# Side-chain changes in a nanobody against a PilZ domain protein

The target is a PilZ domain-containing protein from Acidobacteriota.

Target sequence: MSERKIRAYVDIPTHLGPDVTMNQTITNISLSGCLVITGTQLNVGSTLSLSIPVSGGKLLRLKGRVVREHRQDGYGIGFEEMPDKDRRELALLIAETDERELT

Starting nanobody: QVQLVESGGGLVQPGGSLRLSCVASGFTFVFYVTNWFRQAPGKEREFVAGVYTRYDIDYYADSVKGRFTVSRDDAKNTVYLQMNSLKPEDTGVYYCKRSSDDGSIELWGQGTQVTVSS

Folding the sequences together gives this model.
């Protein structure tokens, strides 16, 4: 079974201090969303930011919203609007995860 | 029957051009991604170029920018890869992959051979 797994920094806003940043596994990444695997409880409807390492030592920064709980430790994230530049970077990232698969 | 089929490959001299086709049959998506990959013998498969139809964006590997162009004909359910100024390092089997934009359905073609040689 082949899965697309990526490590990303997930920033969760807090009421009382700086955002909490977690290094989490994300899977099933697509142009519209992904799954975040975490033991931290997230609230459906809340927003978060993802920072995903890409080629050249850069981070691709995406905003998302928790749209559903998925199984016990996963959350479905819908990506919010982004500039076309960032859409191209996300498309490249997804395409690069497929480079080593053979049919 | 649901499938993708590439065609248009062949033998061409350096500096030449080819146009590959990726035809989907047995299904259509309103919005989709089609990515082209290539693989030379003894090398890993590499991304070449793609298109995401929801926002009408195309994107390219650095090695092909300015030489390759992706286009489409939605009436024929076909995505094209126009390859110009071909180099020997462009040699390989070219594959197309099509997916829904949420990634829930993905299909690969079987490949078409492109050989750039004197």
């Amino acid at each position: 079974m082949s899965e697309r797994k990526i490590r990303a920094y997930v920033d969760i806003p807090t009421h009382l201090g700086p955002d909490v940043t977690m290094n989490q596994t994300i899977t099933n990444i697509s142009l519209s969303g992904c799954l975040v695997i975490t033991g931290t409880q997230l609230n459906v409807g809340s927003t978060l930011s993802l920072s995903i390492p890409v080629s050249g030592g850069k981070l691709l920064r995406l905003k998302g919203r928790v749209v559903r709980e998925h199984r016990q430790d996963g959350y479905g994230i819908g990506f919010e609007e982004m500039p076309d530049k960032d859409r191209r970077e996300l498309a490249l990232l997804i395409a690069e995860t497929d480079e080593r698969e053979l049919t | 029957q649901v499938q993708l089929v590439e065609s248009g490959g062949g033998l061409v001299q350096p500096g030449g051009s080819l146009r590959l086709s990726c035809v989907a049959s047995g299904f259509t998506f309103v919005f989709y991604v089609t990515n082209w990959f290539r693989q030379a013998p003894g090398k890993e498969r590499e991304f070449v170029a793609g298109v995401y139809t929801r926002y009408d964006i195309d994107y390219y590997a650095d090695s092909v920018k300015g030489r390759f162009t992706v286009s489409r004909d939605d009436a024929k359910n076909t995505v094209y890869l126009q390859m110009n100024s071909l180099k020997p390092e462009d040699t390989g089997v070219y594959y197309c992959k099509r997916s829904s934009d949420d990634g829930s359905i993905e299909l690969w073609g079987q490949g078409t051979q492109v050989t750039v040689s004197s």

The site combines a helical stretch from target Asp84 to Glu99 with loop residues, including Arg4 and Ile29 to Ser32. It presents nonpolar side chains, such as Leu31, Ala91 and Leu92, among charged ones, such as Arg87, Arg88 and Asp98.

All structures, and the binding outcomes drawn from them, are computed rather than measured. Numbering is sequential along each chain and follows no antibody scheme. Residues belong to the binder unless marked as the target's. Each candidate is made from and compared with the running best, initially the starting nanobody.

## Tyr52Arg

Tyr52Arg is predicted to be very damaging. Tyr52, in CDR2, rests against target Leu31, whereas the arginine candidate cannot be placed reliably. A positive charge probably suits this nonpolar neighbor poorly.

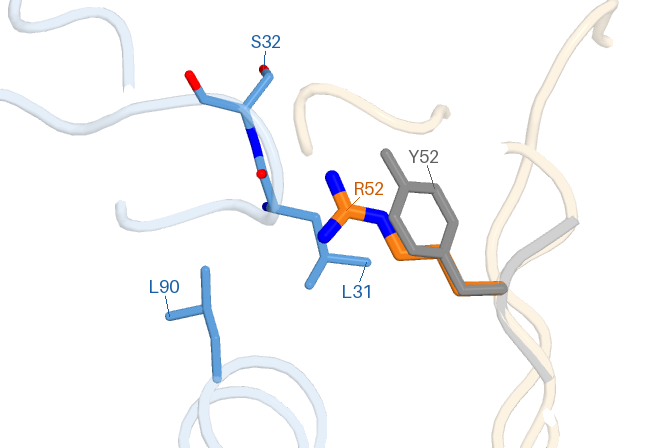
Tyr52Arg overlaid on the earlier pose near target Leu31, Ser32 and Leu90, with the old side chain gray, the new one orange and target residues blue. The close-ups each come from a single predicted structure, whose polar contacts are dashed; the text counts only contacts that most of the models share.

## Val33Ile, Tyr52Gly, Tyr59Leu and Asp101Ser

With Val33Ile, Tyr52Gly, Tyr59Leu and Asp101Ser, the modelled interface deteriorates sharply. Val33, Tyr52 and the Asp101 backbone all meet target Leu31, while Tyr59 covers target Ala91 and Leu92. No dependable pose remains. Losing both aromatic rings may matter, but the changes cannot be separated.

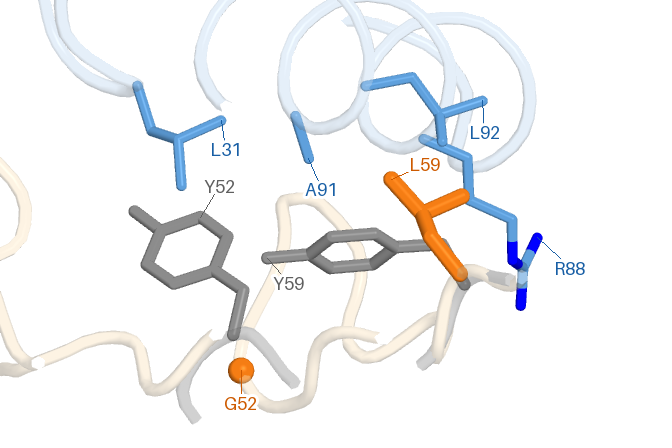
Tyr59Leu and Tyr52Gly overlaid on the earlier pose near target Leu31, Ala91 and Leu92.

## Tyr55Trp, Asp58Gln, Asp101Glu and Gly103Arg

Combining Tyr55Trp, Asp58Gln, Asp101Glu and Gly103Arg improves predicted binding, and this candidate becomes the running best. Gly103, in CDR3, only grazes target Ser30. Arginine there lies against target Arg4, Ser30 and Ile94, hydrogen-bonds to target Thr97 and the Ile29 backbone, and forms a salt bridge with target Asp98. It also brings a like charge near target Arg4.

Trp55 keeps contact with target Arg87 but lacks the tyrosine's hydrogen bond. Gln58 preserves a backbone hydrogen bond to target Arg88, while Glu101 loses the one to target Leu31. Arg103 is a plausible source of the gain, although this candidate does not isolate it.

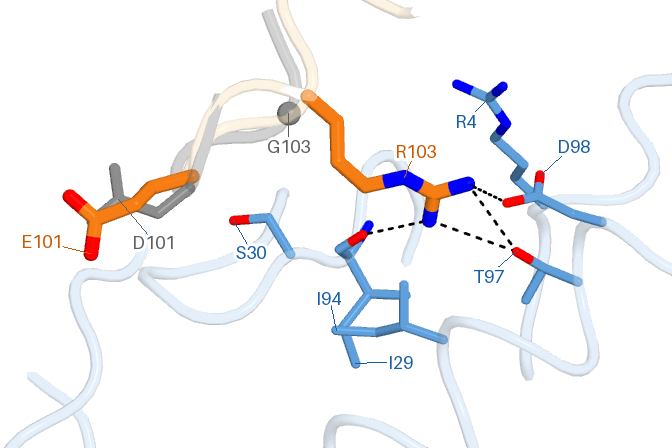
Gly103Arg and Asp101Glu with target Arg4, Ile29, Ser30, Ile94, Thr97 and Asp98.

## Ile57Val, Glu101Arg, Asp102Ile and Arg103Ser

The modelled interaction gets much weaker with Ile57Val, Glu101Arg, Asp102Ile and Arg103Ser. Ile57 sits against target Asp84, Arg87 and Arg88, and both acidic residues skim the target loop around Ser30. The new pose is uncertain. Serine is too short to reproduce the Arg103 network, which may be part of the cause.

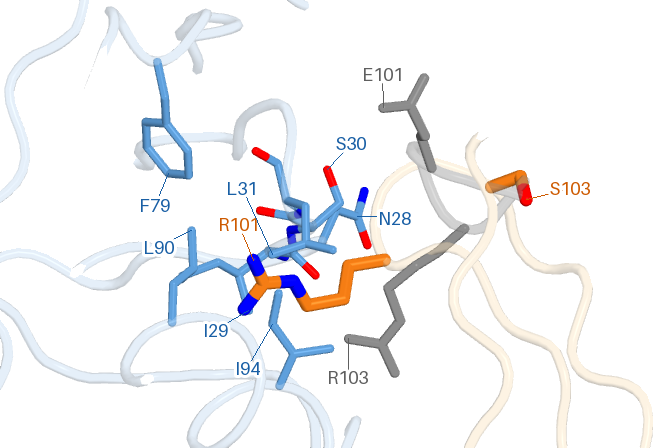
Arg103Ser and Glu101Arg overlaid on the earlier pose near target Ile29, Ser30, Leu31 and Ile94.

## Arg103Pro

Arg103Pro is strongly disfavored by the calculation, which finds no convincing complex. Proline cannot supply the salt bridge to target Asp98 or arginine's hydrogen bonds, and its ring may also distort CDR3.

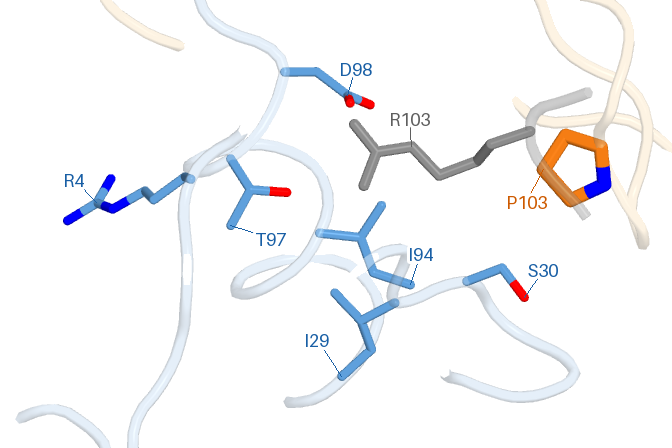
Arg103Pro with target Arg4, Ile29, Thr97 and Asp98.

## Trp55Tyr

Trp55Tyr, a return to the starting residue, is predicted to be advantageous and is carried forward. Both rings lie against target Arg87, and the original hydrogen bond does not reappear, so the contacts leave the gain unexplained.

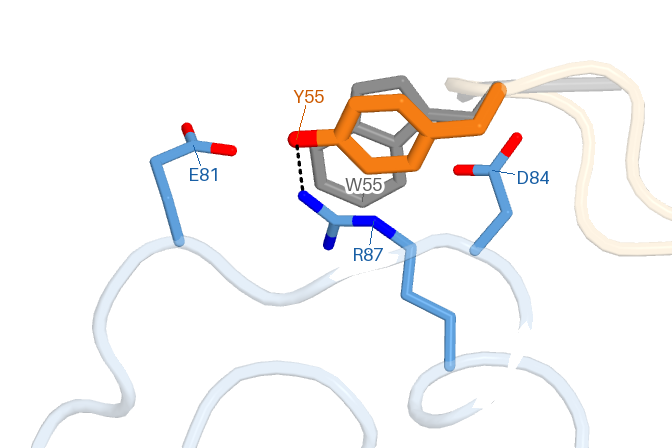
Trp55Tyr with target Glu81, Asp84 and Arg87.

## Tyr52Asp, Glu101Tyr, Asp102Asn and Arg103Leu

Together, Tyr52Asp, Glu101Tyr, Asp102Asn and Arg103Leu greatly reduce predicted binding. In the running best, Tyr52 touches target Leu31, and Glu101 makes backbone hydrogen bonds with target Ser30 and Leu31. The candidate has no trustworthy pose. A charge beside the leucine and the loss of Arg103's polar group are both possible causes.

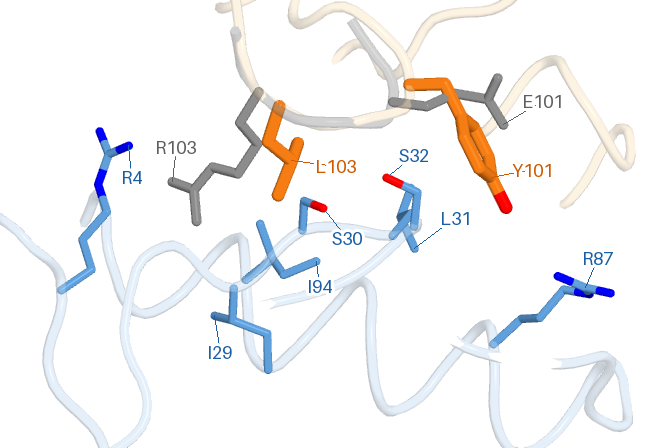
Arg103Leu and Glu101Tyr overlaid on the earlier pose near target Arg4, Ser30, Leu31 and Ile94.

## Lys97Tyr

With Lys97Tyr, the modelled interface deteriorates severely. Lys97, in CDR3, forms a salt bridge with target Asp98, which tyrosine only brushes. Phe37 also loses target Ala95, Trp108 loses target Asp98, and Arg103 loses its hydrogen bond to target Thr97. The charge pair appears to outweigh any repulsion between lysine and nearby target Arg4.

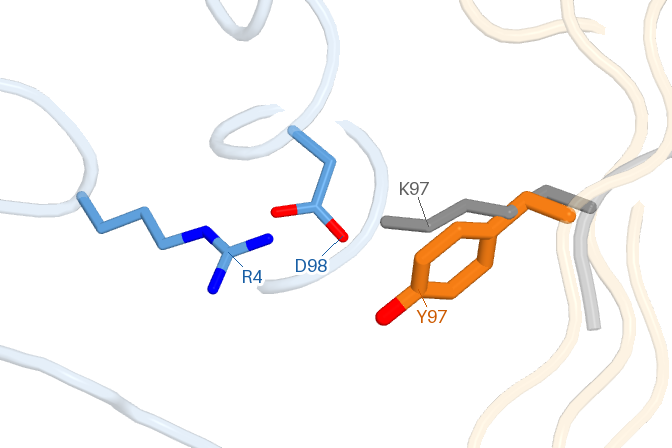
Lys97Tyr with target Arg4 and Asp98.

## Tyr52Arg, Tyr55Leu, Ile57Leu and Asp102Asn

The set Tyr52Arg, Tyr55Leu, Ile57Leu and Asp102Asn is predicted to be highly damaging, and its placement is unresolved. It alters Tyr55 and Ile57, both against target Arg87. Because Tyr52Arg alone has a similar effect earlier, little can be inferred about the other changes.

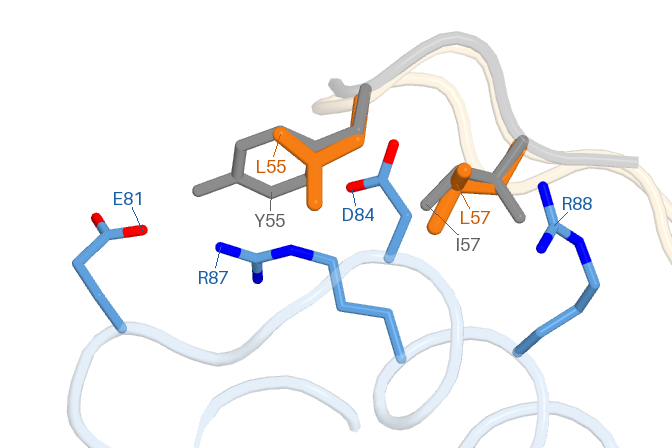
Ile57Leu and Tyr55Leu overlaid on the earlier pose near target Asp84, Arg87 and Arg88.

## Arg103Gly

Reverting with Arg103Gly makes the modelled interaction weaker. Glycine makes only glancing contact with target Met1 and Ser30, and the links to target Ile29, Thr97 and Asp98 disappear. This single change shows that arginine contributes to the prediction in its own right.

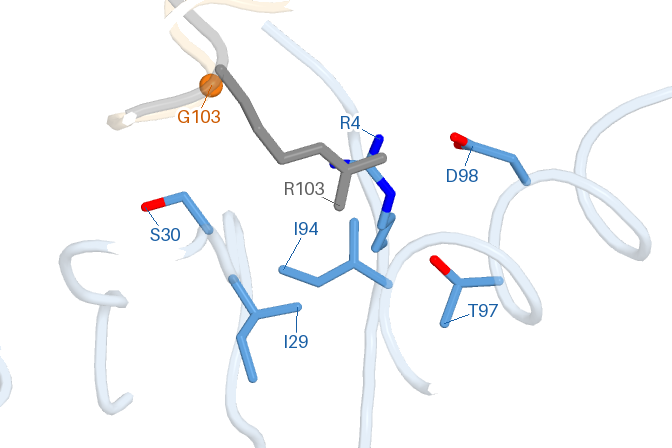
Arg103Gly with target Ile29, Ser30, Thr97 and Asp98.

## Tyr52Leu

Tyr52Leu improves the modelled interface and enters the running best. Leucine keeps the contact with target Leu31 and adds target Arg87 and Ala91, while Glu101 settles against target Leu31. A compact aliphatic side chain may fit between loop and helix better than a phenol ring.

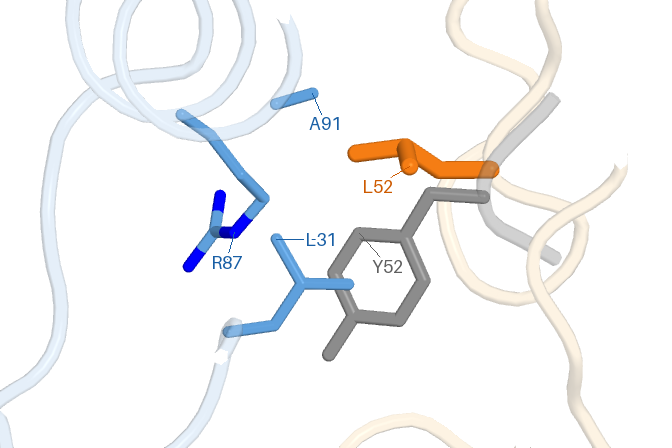
Tyr52Leu with target Leu31, Arg87 and Ala91.

## Tyr59Glu

Predicted binding is sharply reduced by Tyr59Glu. The tyrosine, in CDR2, now spans target Arg88, Ala91 and Leu92, and glutamate yields no credible docking. Despite the neighboring arginine, this patch seems to need nonpolar cover more than an opposite charge.

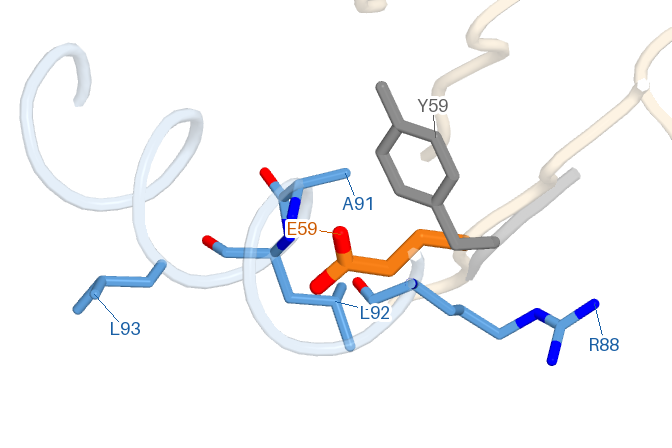
Tyr59Glu overlaid on the earlier pose near target Arg88, Ala91 and Leu92.

## Asn35Ser

The calculation heavily disfavors Asn35Ser. Asn35, in CDR1, has only marginal contact with target Ala95. Serine gains a hydrogen bond to target Glu99, but the pose shifts: Lys97 meets target Leu102, Val33 leaves target Leu31, and Phe37 leaves target Ala95 and Asp98. The new bond apparently cannot compensate for the lost packing.

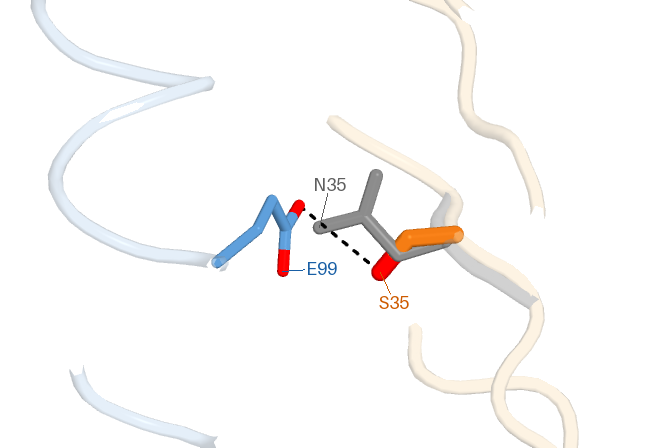
Asn35Ser with target Glu99, the old binder overlaid on the new pose.

## Lys97Tyr with Leu52 present

Applied to the newer running best, Lys97Tyr makes the modelled interaction weaker. The salt bridge to target Asp98 is again lost, along with Trp108's contact there. The Phe37 and Arg103 contacts survive this time, which may explain the smaller penalty.

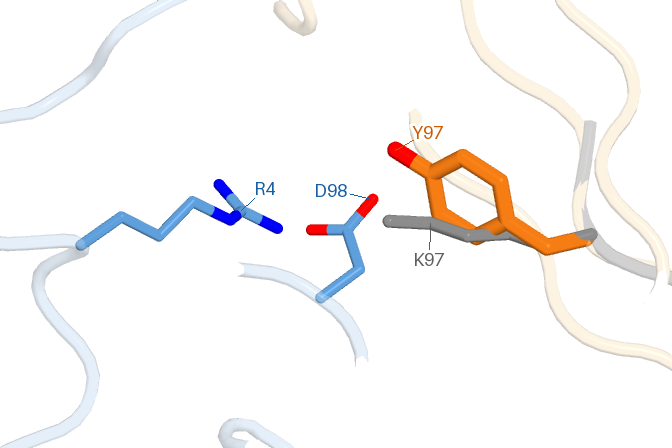
Lys97Tyr with target Arg4 and Asp98.

## Leu52Val

Leu52Val leaves predicted binding essentially unchanged, and leucine is retained. Valine touches target Leu31 but no longer reaches target Arg87 or Ala91. Those extra contacts therefore seem dispensable, and the advantage over tyrosine more likely reflects modest size and aliphatic character.

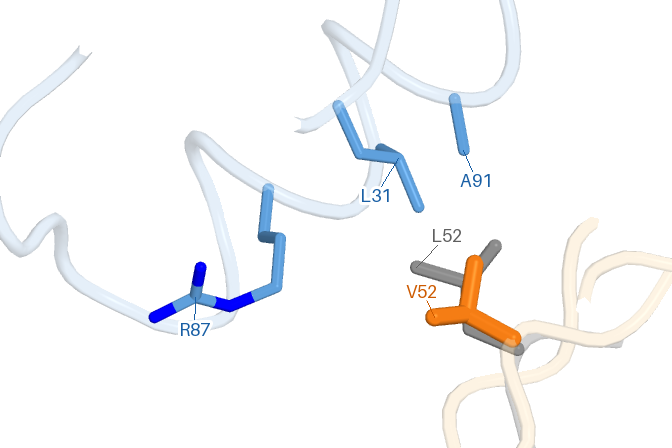
Leu52Val with target Leu31, Arg87 and Ala91.

## Tyr59Lys

Tyr59Lys makes the modelled interaction far weaker and leaves the pose in doubt. Lysine could be repelled by target Arg88, but glutamate fares similarly. Loss of the ring over target Ala91 and Leu92 is the simpler shared explanation.

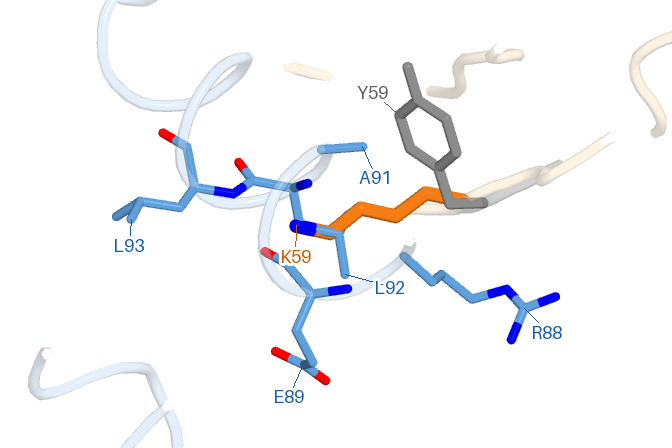
Tyr59Lys overlaid on the earlier pose near target Arg88, Ala91 and Leu92.

## Gln58Val, Tyr59Arg, Glu101Leu and Glu106Leu

With Gln58Val, Tyr59Arg, Glu101Leu and Glu106Leu, the modelled interface deteriorates drastically, and no reliable arrangement emerges. Gln58 and Glu101 bond through their backbones to target Arg88 and Leu31, respectively. Leucine at 106 cannot keep the salt bridge to target Arg4, and position 59 is again charged. Individual effects remain unknown.

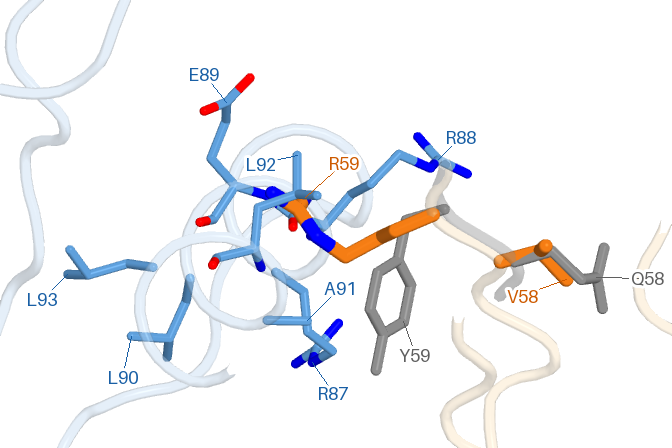
Tyr59Arg and Gln58Val overlaid on the earlier pose near target Arg88, Ala91 and Leu92.

## Arg103Asn

Arg103Asn is disfavored by the calculation. Asparagine makes just a light contact with target Ser30. Polarity alone seems insufficient without the length and charge needed to engage target Asp98.

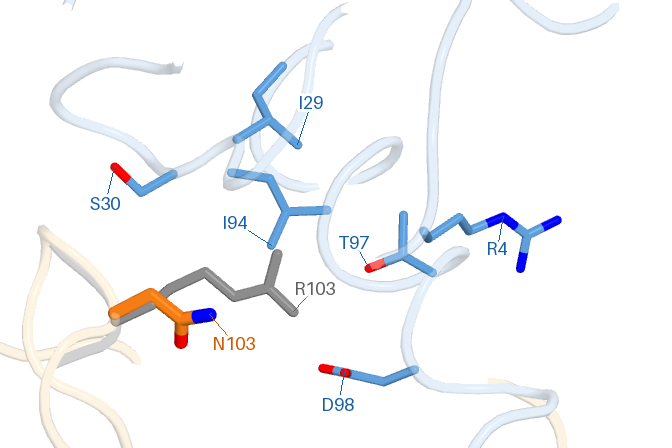
Arg103Asn with target Ser30, Thr97 and Asp98.

## The final design

The best design overall carries Tyr52Leu, Asp58Gln, Asp101Glu and Gly103Arg. Its predicted binding is greatly improved over the start, and its interface is modelled with confidence. The changes at 58 and 101 are never tested alone.

Final nanobody: QVQLVESGGGLVQPGGSLRLSCVASGFTFVFYVTNWFRQAPGKEREFVAGVLTRYDIQYYADSVKGRFTVSRDDAKNTVYLQMNSLKPEDTGVYYCKRSSEDRSIELWGQGTQVTVSS

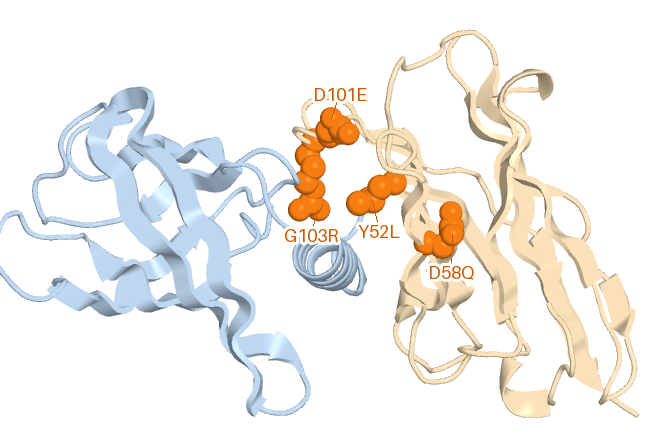
The whole final complex, with the target pale blue, the binder pale orange and side chains that differ from the start as orange spheres.

## What the target wants from a binder

The predictions favor long, positive side chains around target Asp98: lysine at 97 and arginine at 103, which also links the target's loop and helix. They favor leucine or valine at 52 against target Leu31, tyrosine at 59 over target Ala91 and Leu92, and tyrosine over tryptophan at 55 beside target Arg87.

Framework residues Phe37 and Phe47 cover the helix around target Ala95, Ile57 meets target Arg87 and Arg88, and Glu106 pairs with target Arg4. These contacts persist in the final model, although their individual value is untested.

The calculations argue against arginine at 52, either charge at 59, tyrosine at 97, and glycine, asparagine or especially proline at 103. They also favor asparagine over serine at 35, where an added hydrogen bond comes with a shifted pose and lost packing.